# Minibinder replacements against an actinomycete cupin

The target was a cupin type-1 domain-containing protein from Actinomycetes, possibly a single domain of it. The site lay along its exposed strand edge and neighbouring loops, where a 76-residue minibinder was positioned. All structures and binding outcomes here were predicted by a computer model, not measured.

Target sequence: MGRPTSGFTHAEYTGLVDDGKYPDTPLVPLDEPFVNSSGRILNVLLKRFTSAAWIESNAGSLRANHYHKTDWHYSFVASGTVVYGWRPSGSTALPEVSEFHAGQLFFTPPMVEHVMYFPVPTTFMTFARNLRDHVSHESDVVRVDPLFSVVWSETAGTFTYKINGPDRRSSPAGGPLS

Starting binder: SNEPSYSIEIEGDDEEDAPLEIVLYPNGDDLDELKGLLAQAEAELAAEERSSSKRSKRKAKMLRKVIEYLQKLIAA

Predicted complex (target, then binder):
């Protein structure tokens, strides 16, 4: 059962949150922290959102590997590192890759395929356009072929990630590693 | 095709001395899938340990790394 208030449709409700003004790049610059004798304050997100989630991810794991039809996320890295791969939905190019570290905020718009790899234990908080109920989320998410794989690197003696091409499942050759 | 899952692929050159590349497709947060992959890797390790070939010994070494990795993910 949804909880619409009298006088609001779902579209009107999300219209109060989504002003259509999206960051141009994944990295979202933050203001300088405010510092005083009590400590410091970092303003993470100064816009409206509908829901938030605290996400803890194990070293070596992957998340996402999909795009959202309507949802967007601002993601703040509380600790660790996010290796973020992304490309517009329908692109045949290799994903672009950015790294985000503790204290950084990054943005994922609708209709952008994205994947996250965590080289160390990582905690981040998301601030989303949409409600996070299971049914609404699953109808908005479109899963895609893996953008990354986890690989063992003999040279480094550890697991890392690899960028996949569009036919990764059938290919024995790996994609490029930075 | 749109239902990603953990998988284990071991890639490498045909040459016996070339390094093997282990490709994992970890896709789920589903603990049961991780345990299934662990069981599969353990079964493959047992099979490879019955062979004395250089390639089988190398694959067994890498499967032990995969097992350790999956165990850490499951334990976390």

The binder's second strand paired with target V150 and W152, and its second helix lay against target G60, W152 and F159. Each mutant was compared with the template, meaning the best design up to that point.

## L24N and A76T

L24N with A76T was predicted to be damaging. Binder L24, in the second strand, had formed a backbone hydrogen bond with target V150, while the terminal A76 only grazed target N58. The model could not place the mutant reliably. Asparagine favours strands less than leucine and may have disturbed the pairing, though neither replacement was tested alone.

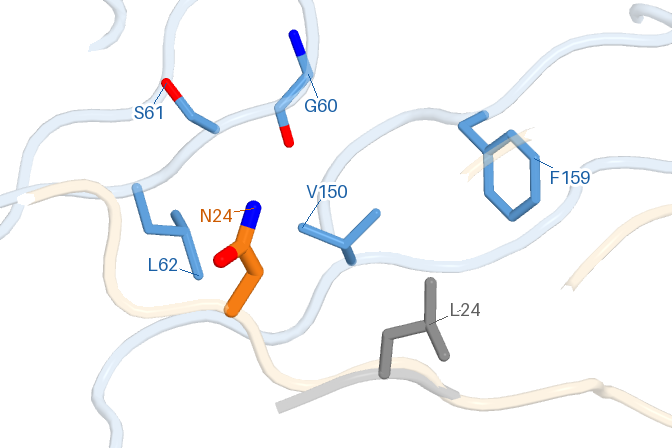
L24N near target L62 and V150, with the mutant overlaid on the earlier pose (old side chain gray, new orange, target blue). Each close-up shows one of several predicted models, with close polar atoms joined by dashes; the text counts only contacts that most of the models share.

## D29Y and Y69K

The model rated D29Y plus Y69K as tolerated, with no gain. Binder loop position 29 traded a salt bridge to target R63 for contact with target L62. In the second helix, Y69 had hydrogen-bonded to the target G60 backbone and rested against G60, V150 and F159; lysine retained only F159. The binder shifted and its V66 met target W152, so new nonpolar contacts may have offset the losses.

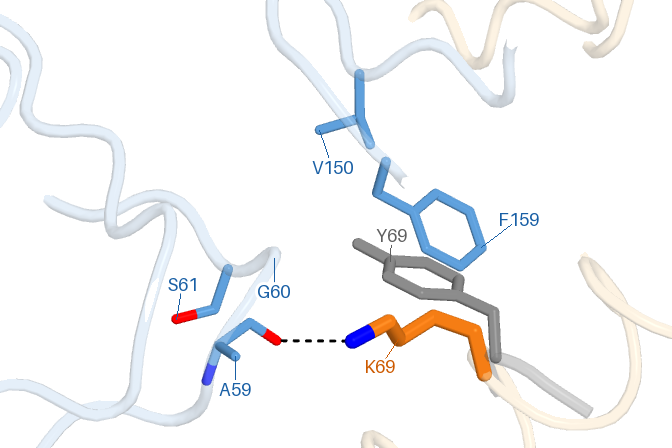
Y69K beside target G60, V150 and F159.

## I22W and Y69T

A mutant carrying I22W and Y69T was less likely to bind, by the model. Binder I22 had paired its backbone with target W152, and no dependable arrangement emerged after the change. Tryptophan may have crowded the strand, or threonine may have been too short to replace the tyrosine ring.

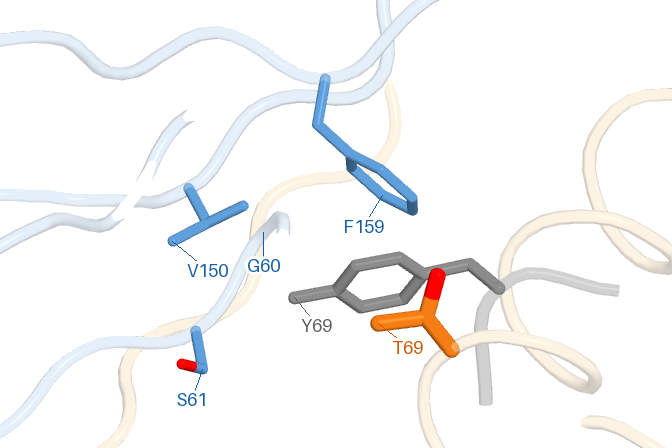
Y69T beside target G60, V150 and F159.

## E21W and V66I

E21W and V66I together left predicted binding about unchanged. Tryptophan in the second strand lay against target K162, which glutamate had only brushed, while helix position 66 stayed marginal to target F159. The binder moved, bringing its N27 against target R143 but giving up its E11 salt bridge to K162, I22 pairing with W152 and V23 contact with V151.

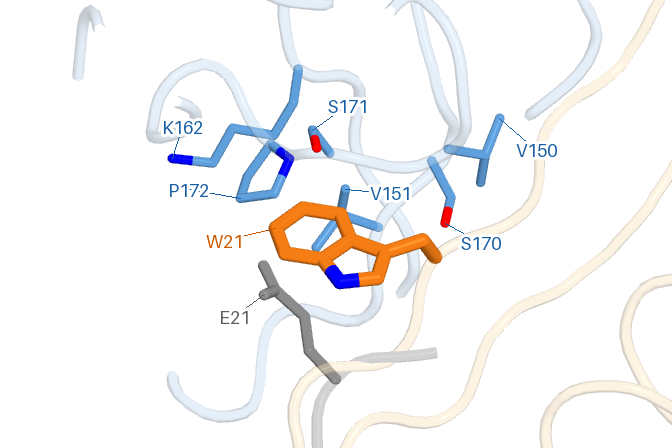
E21W near target V151 and K162, with the old binder overlaid on the new pose.

## Y69D and L73P

Combining Y69D with L73P was predicted to be damaging. Binder Y69 had covered a largely nonpolar patch, L73 had skimmed target N58, A59 and S61, and the mutant had no trustworthy placement. Charge near that patch and proline within the helix were both plausible causes.

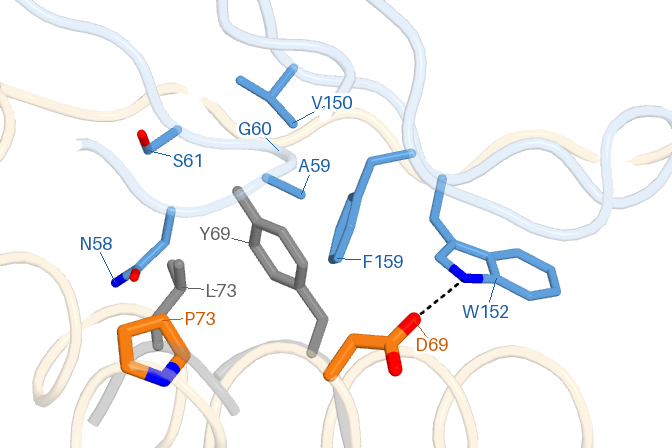
Y69D and L73P near target N58, G60 and F159.

## Y25D and Y69N

With Y25D and Y69N, the model found binding less likely. Binder Y25, in the second strand, had contacted target P146, S149 and R168 and hydrogen-bonded to the R168 backbone. No convincing complex was predicted, perhaps because small polar side chains could not cover the surfaces the tyrosines had occupied.

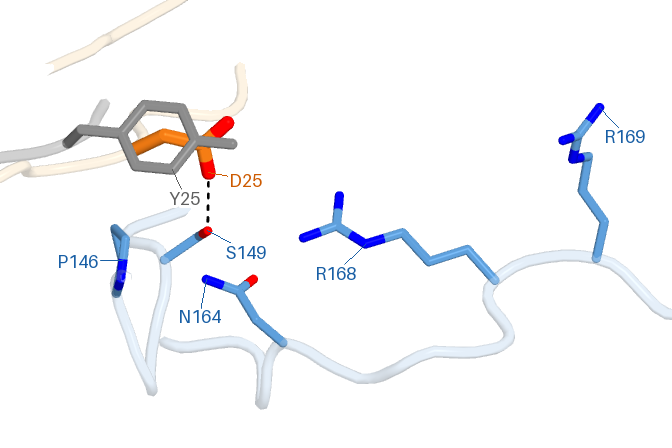
Y25D beside target P146, S149 and R168.

## E11I

E11I was predicted to be strongly advantageous and became the template. Binder E11, in the first strand, had formed a salt bridge with target K162. Isoleucine made no lasting contact with the target, and binder E21 took over the bridge. Isoleucine's preference for strands may have steadied the binder's sheet, but the contacts alone did not explain so large a gain.

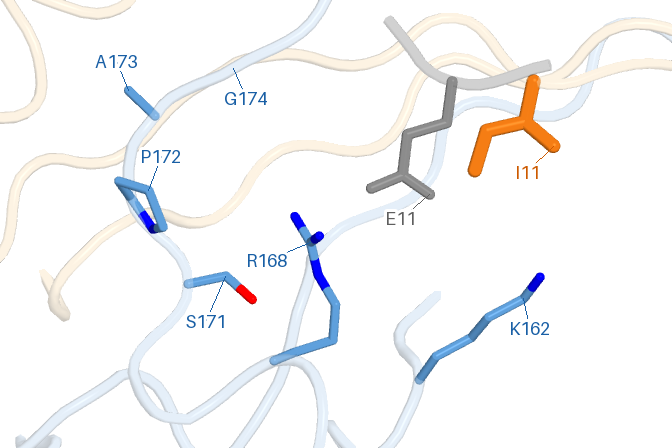
E11I near target K162, P172 and A173.

## A47E

A47E was tolerated in the prediction, leaving the template as it was. This position in the binder's first helix had no persistent target contact with either side chain, although binder V66 gained contact with target F159.

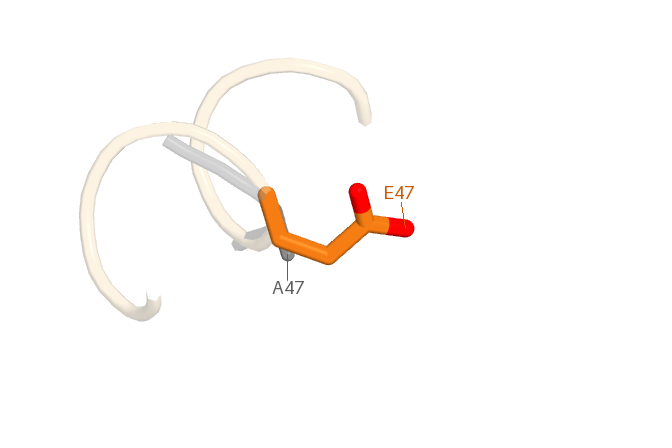
A47E, with no target residue close enough to be drawn.

## I10N and L24Q

The I10N and L24Q mutant was far less likely to bind, by the model, and could not be placed with confidence. Binder L24 had met target V150 through both backbone and side chain, whereas I10, in the first strand, had not engaged the target. Polar replacements may have weakened the strand pairing, the binder's own fold, or both.

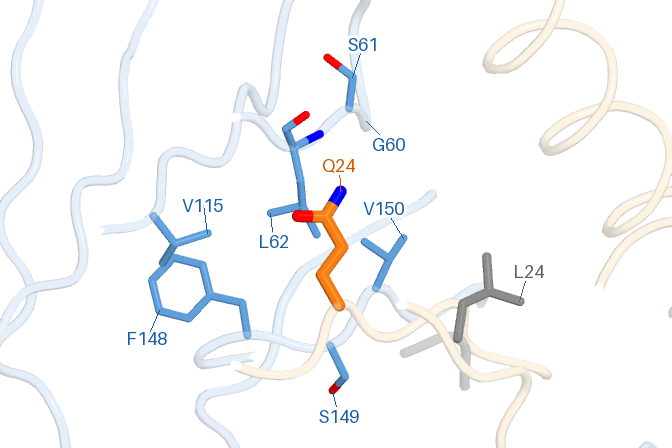
L24Q near target L62 and V150, with the mutant overlaid on the earlier pose.

## A18S and P26Y

By the model, A18S with P26Y was far more likely to bind, and both joined E11I in the template. Binder loop position 18 still only grazed target E154. Tyrosine at loop position 26 lay against target L62 and V150, as proline had. The binder settled differently: its Y25 left target S149 and gained contact with P146, and its D29 lost the salt bridge to R63. The larger ring may have covered the nonpolar surface better, but its share of the gain was not isolated.

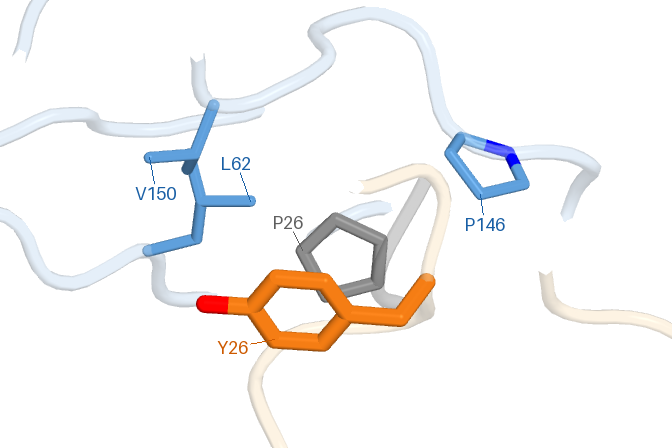
P26Y beside target L62, P146 and V150.

## E9Q

E9Q made no appreciable difference to predicted binding. Glutamate here in the binder's first strand had made no regular target contact, and glutamine only brushed target L177.

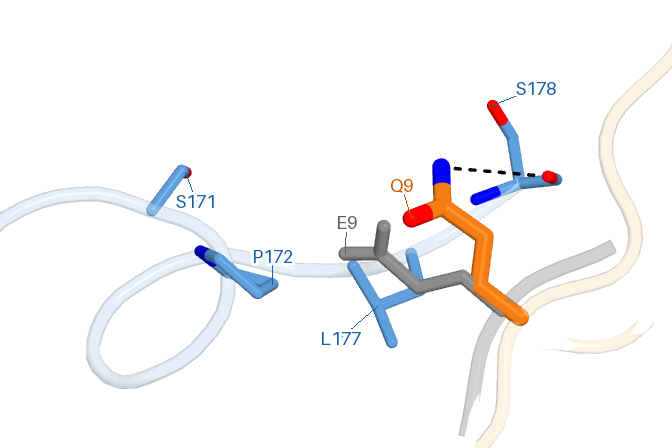
E9Q near target P172 and L177.

## L24E and M62E

The pair L24E and M62E was predicted to be severely damaging. Binder position 24 lost its backbone bond and close contact with target V150, merely skimming P146, S149 and V150. In the second helix, M62 had rested against target W152 and E154, but glutamate disengaged. The binder shifted and its Y25 left target P146. Charge beside V150 and repulsion from E154 could each have contributed.

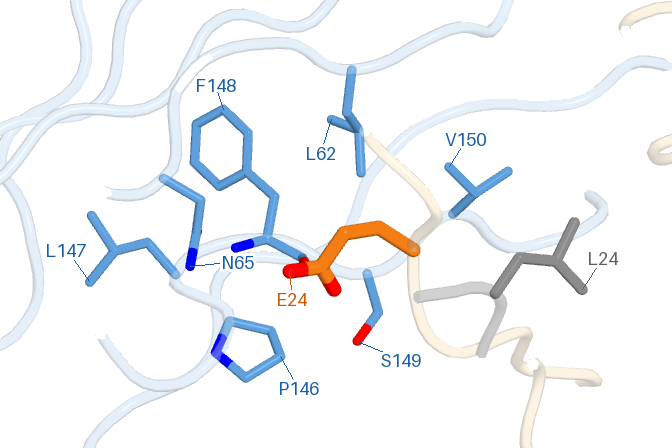
L24E near target P146, S149 and V150, with the old binder overlaid on the new pose.

## Y69W

Y69W was predicted to be tolerated, without displacing the template. Tryptophan kept the contacts with target G60, V150 and F159, and hydrogen-bonded to the backbone of A59 instead of G60. Binder N27 gained a hydrogen bond to target N65, and binder V66 met F159. Either large ring appeared to suit this patch.

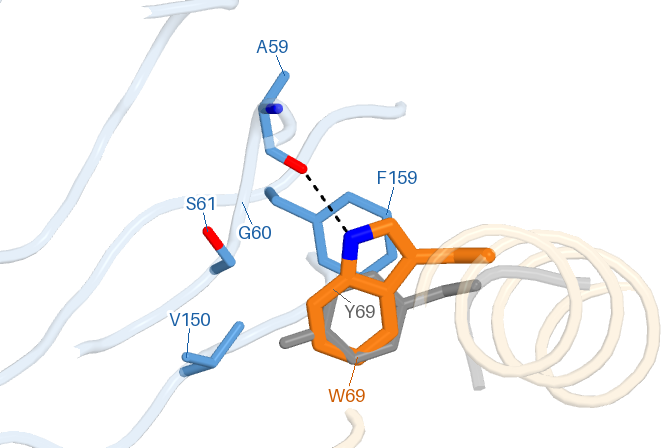
Y69W beside target A59, G60, V150 and F159.

## E9R

The model judged E9R neutral. Arginine reached target A173, and binder I10 formed a backbone hydrogen bond with target G174. Reversing the charge and adding these peripheral contacts brought no evident benefit.

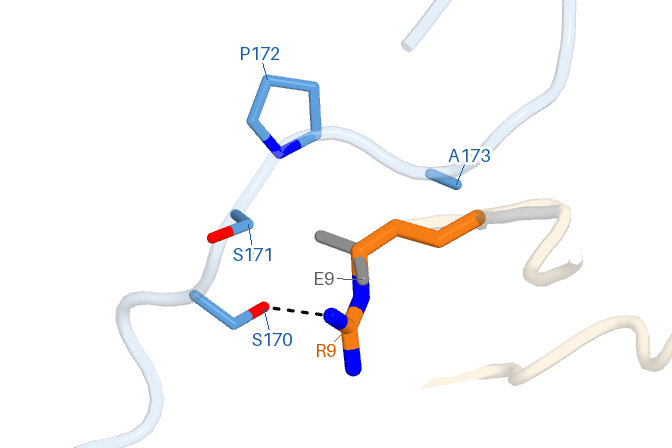
E9R near target P172 and A173.

## E9V and K65R

Predicted binding also held level with E9V and K65R. Valine gained contact with target A173, while arginine in the binder's second helix lay against target W152 as lysine had, probably because both offer a long aliphatic stem.

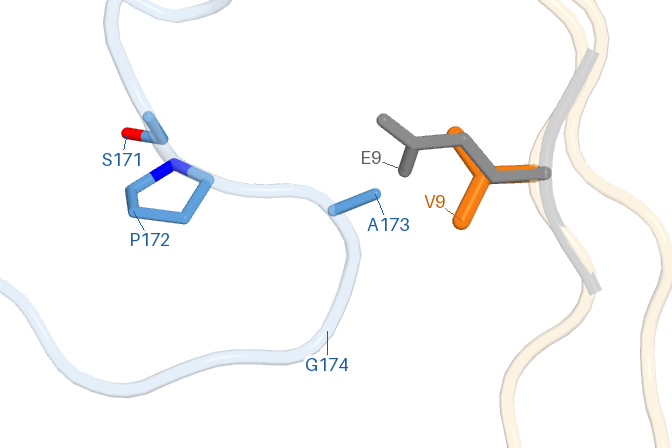
E9V near target P172, A173 and G174.

## The resulting design

The best design carried E11I, A18S and P26Y. It was predicted to be far more likely to bind than the start, with a confidently modelled interface.

Final binder: SNEPSYSIEIIGDDEEDSPLEIVLYYNGDDLDELKGLLAQAEAELAAEERSSSKRSKRKAKMLRKVIEYLQKLIAA

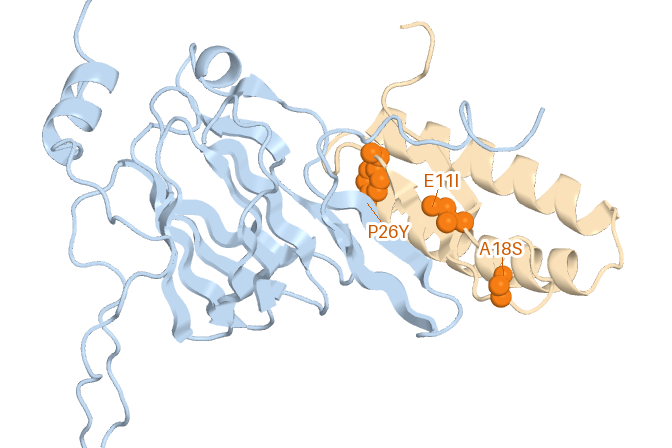
The whole final complex, target pale blue and binder pale orange, with side chains that differ from the start as orange spheres.

## What the target favoured

The predictions favoured an extended binder strand, with L20, I22 and L24 pairing their backbones with target E154, W152 and V150. Nonpolar and aromatic side chains surrounded it: binder V23 against target V151, Y25 against P146, and Y26 against L62 and V150. From the helix, binder M62, V66 and a long side chain at 65 covered target W152, while R58 formed a salt bridge with E154. Tyrosine or tryptophan at binder position 69 suited target G60, V150 and F159. Away from this core, isoleucine was favoured over glutamate at binder position 11, while positions 9 and 47 were permissive.

The predictions argued against polar or charged residues at binder position 24 and short polar ones at 69, and more tentatively against acids at 25 and 62, tryptophan at 22 and proline in the helix. All of these warnings came from paired replacements, so individual blame remained uncertain.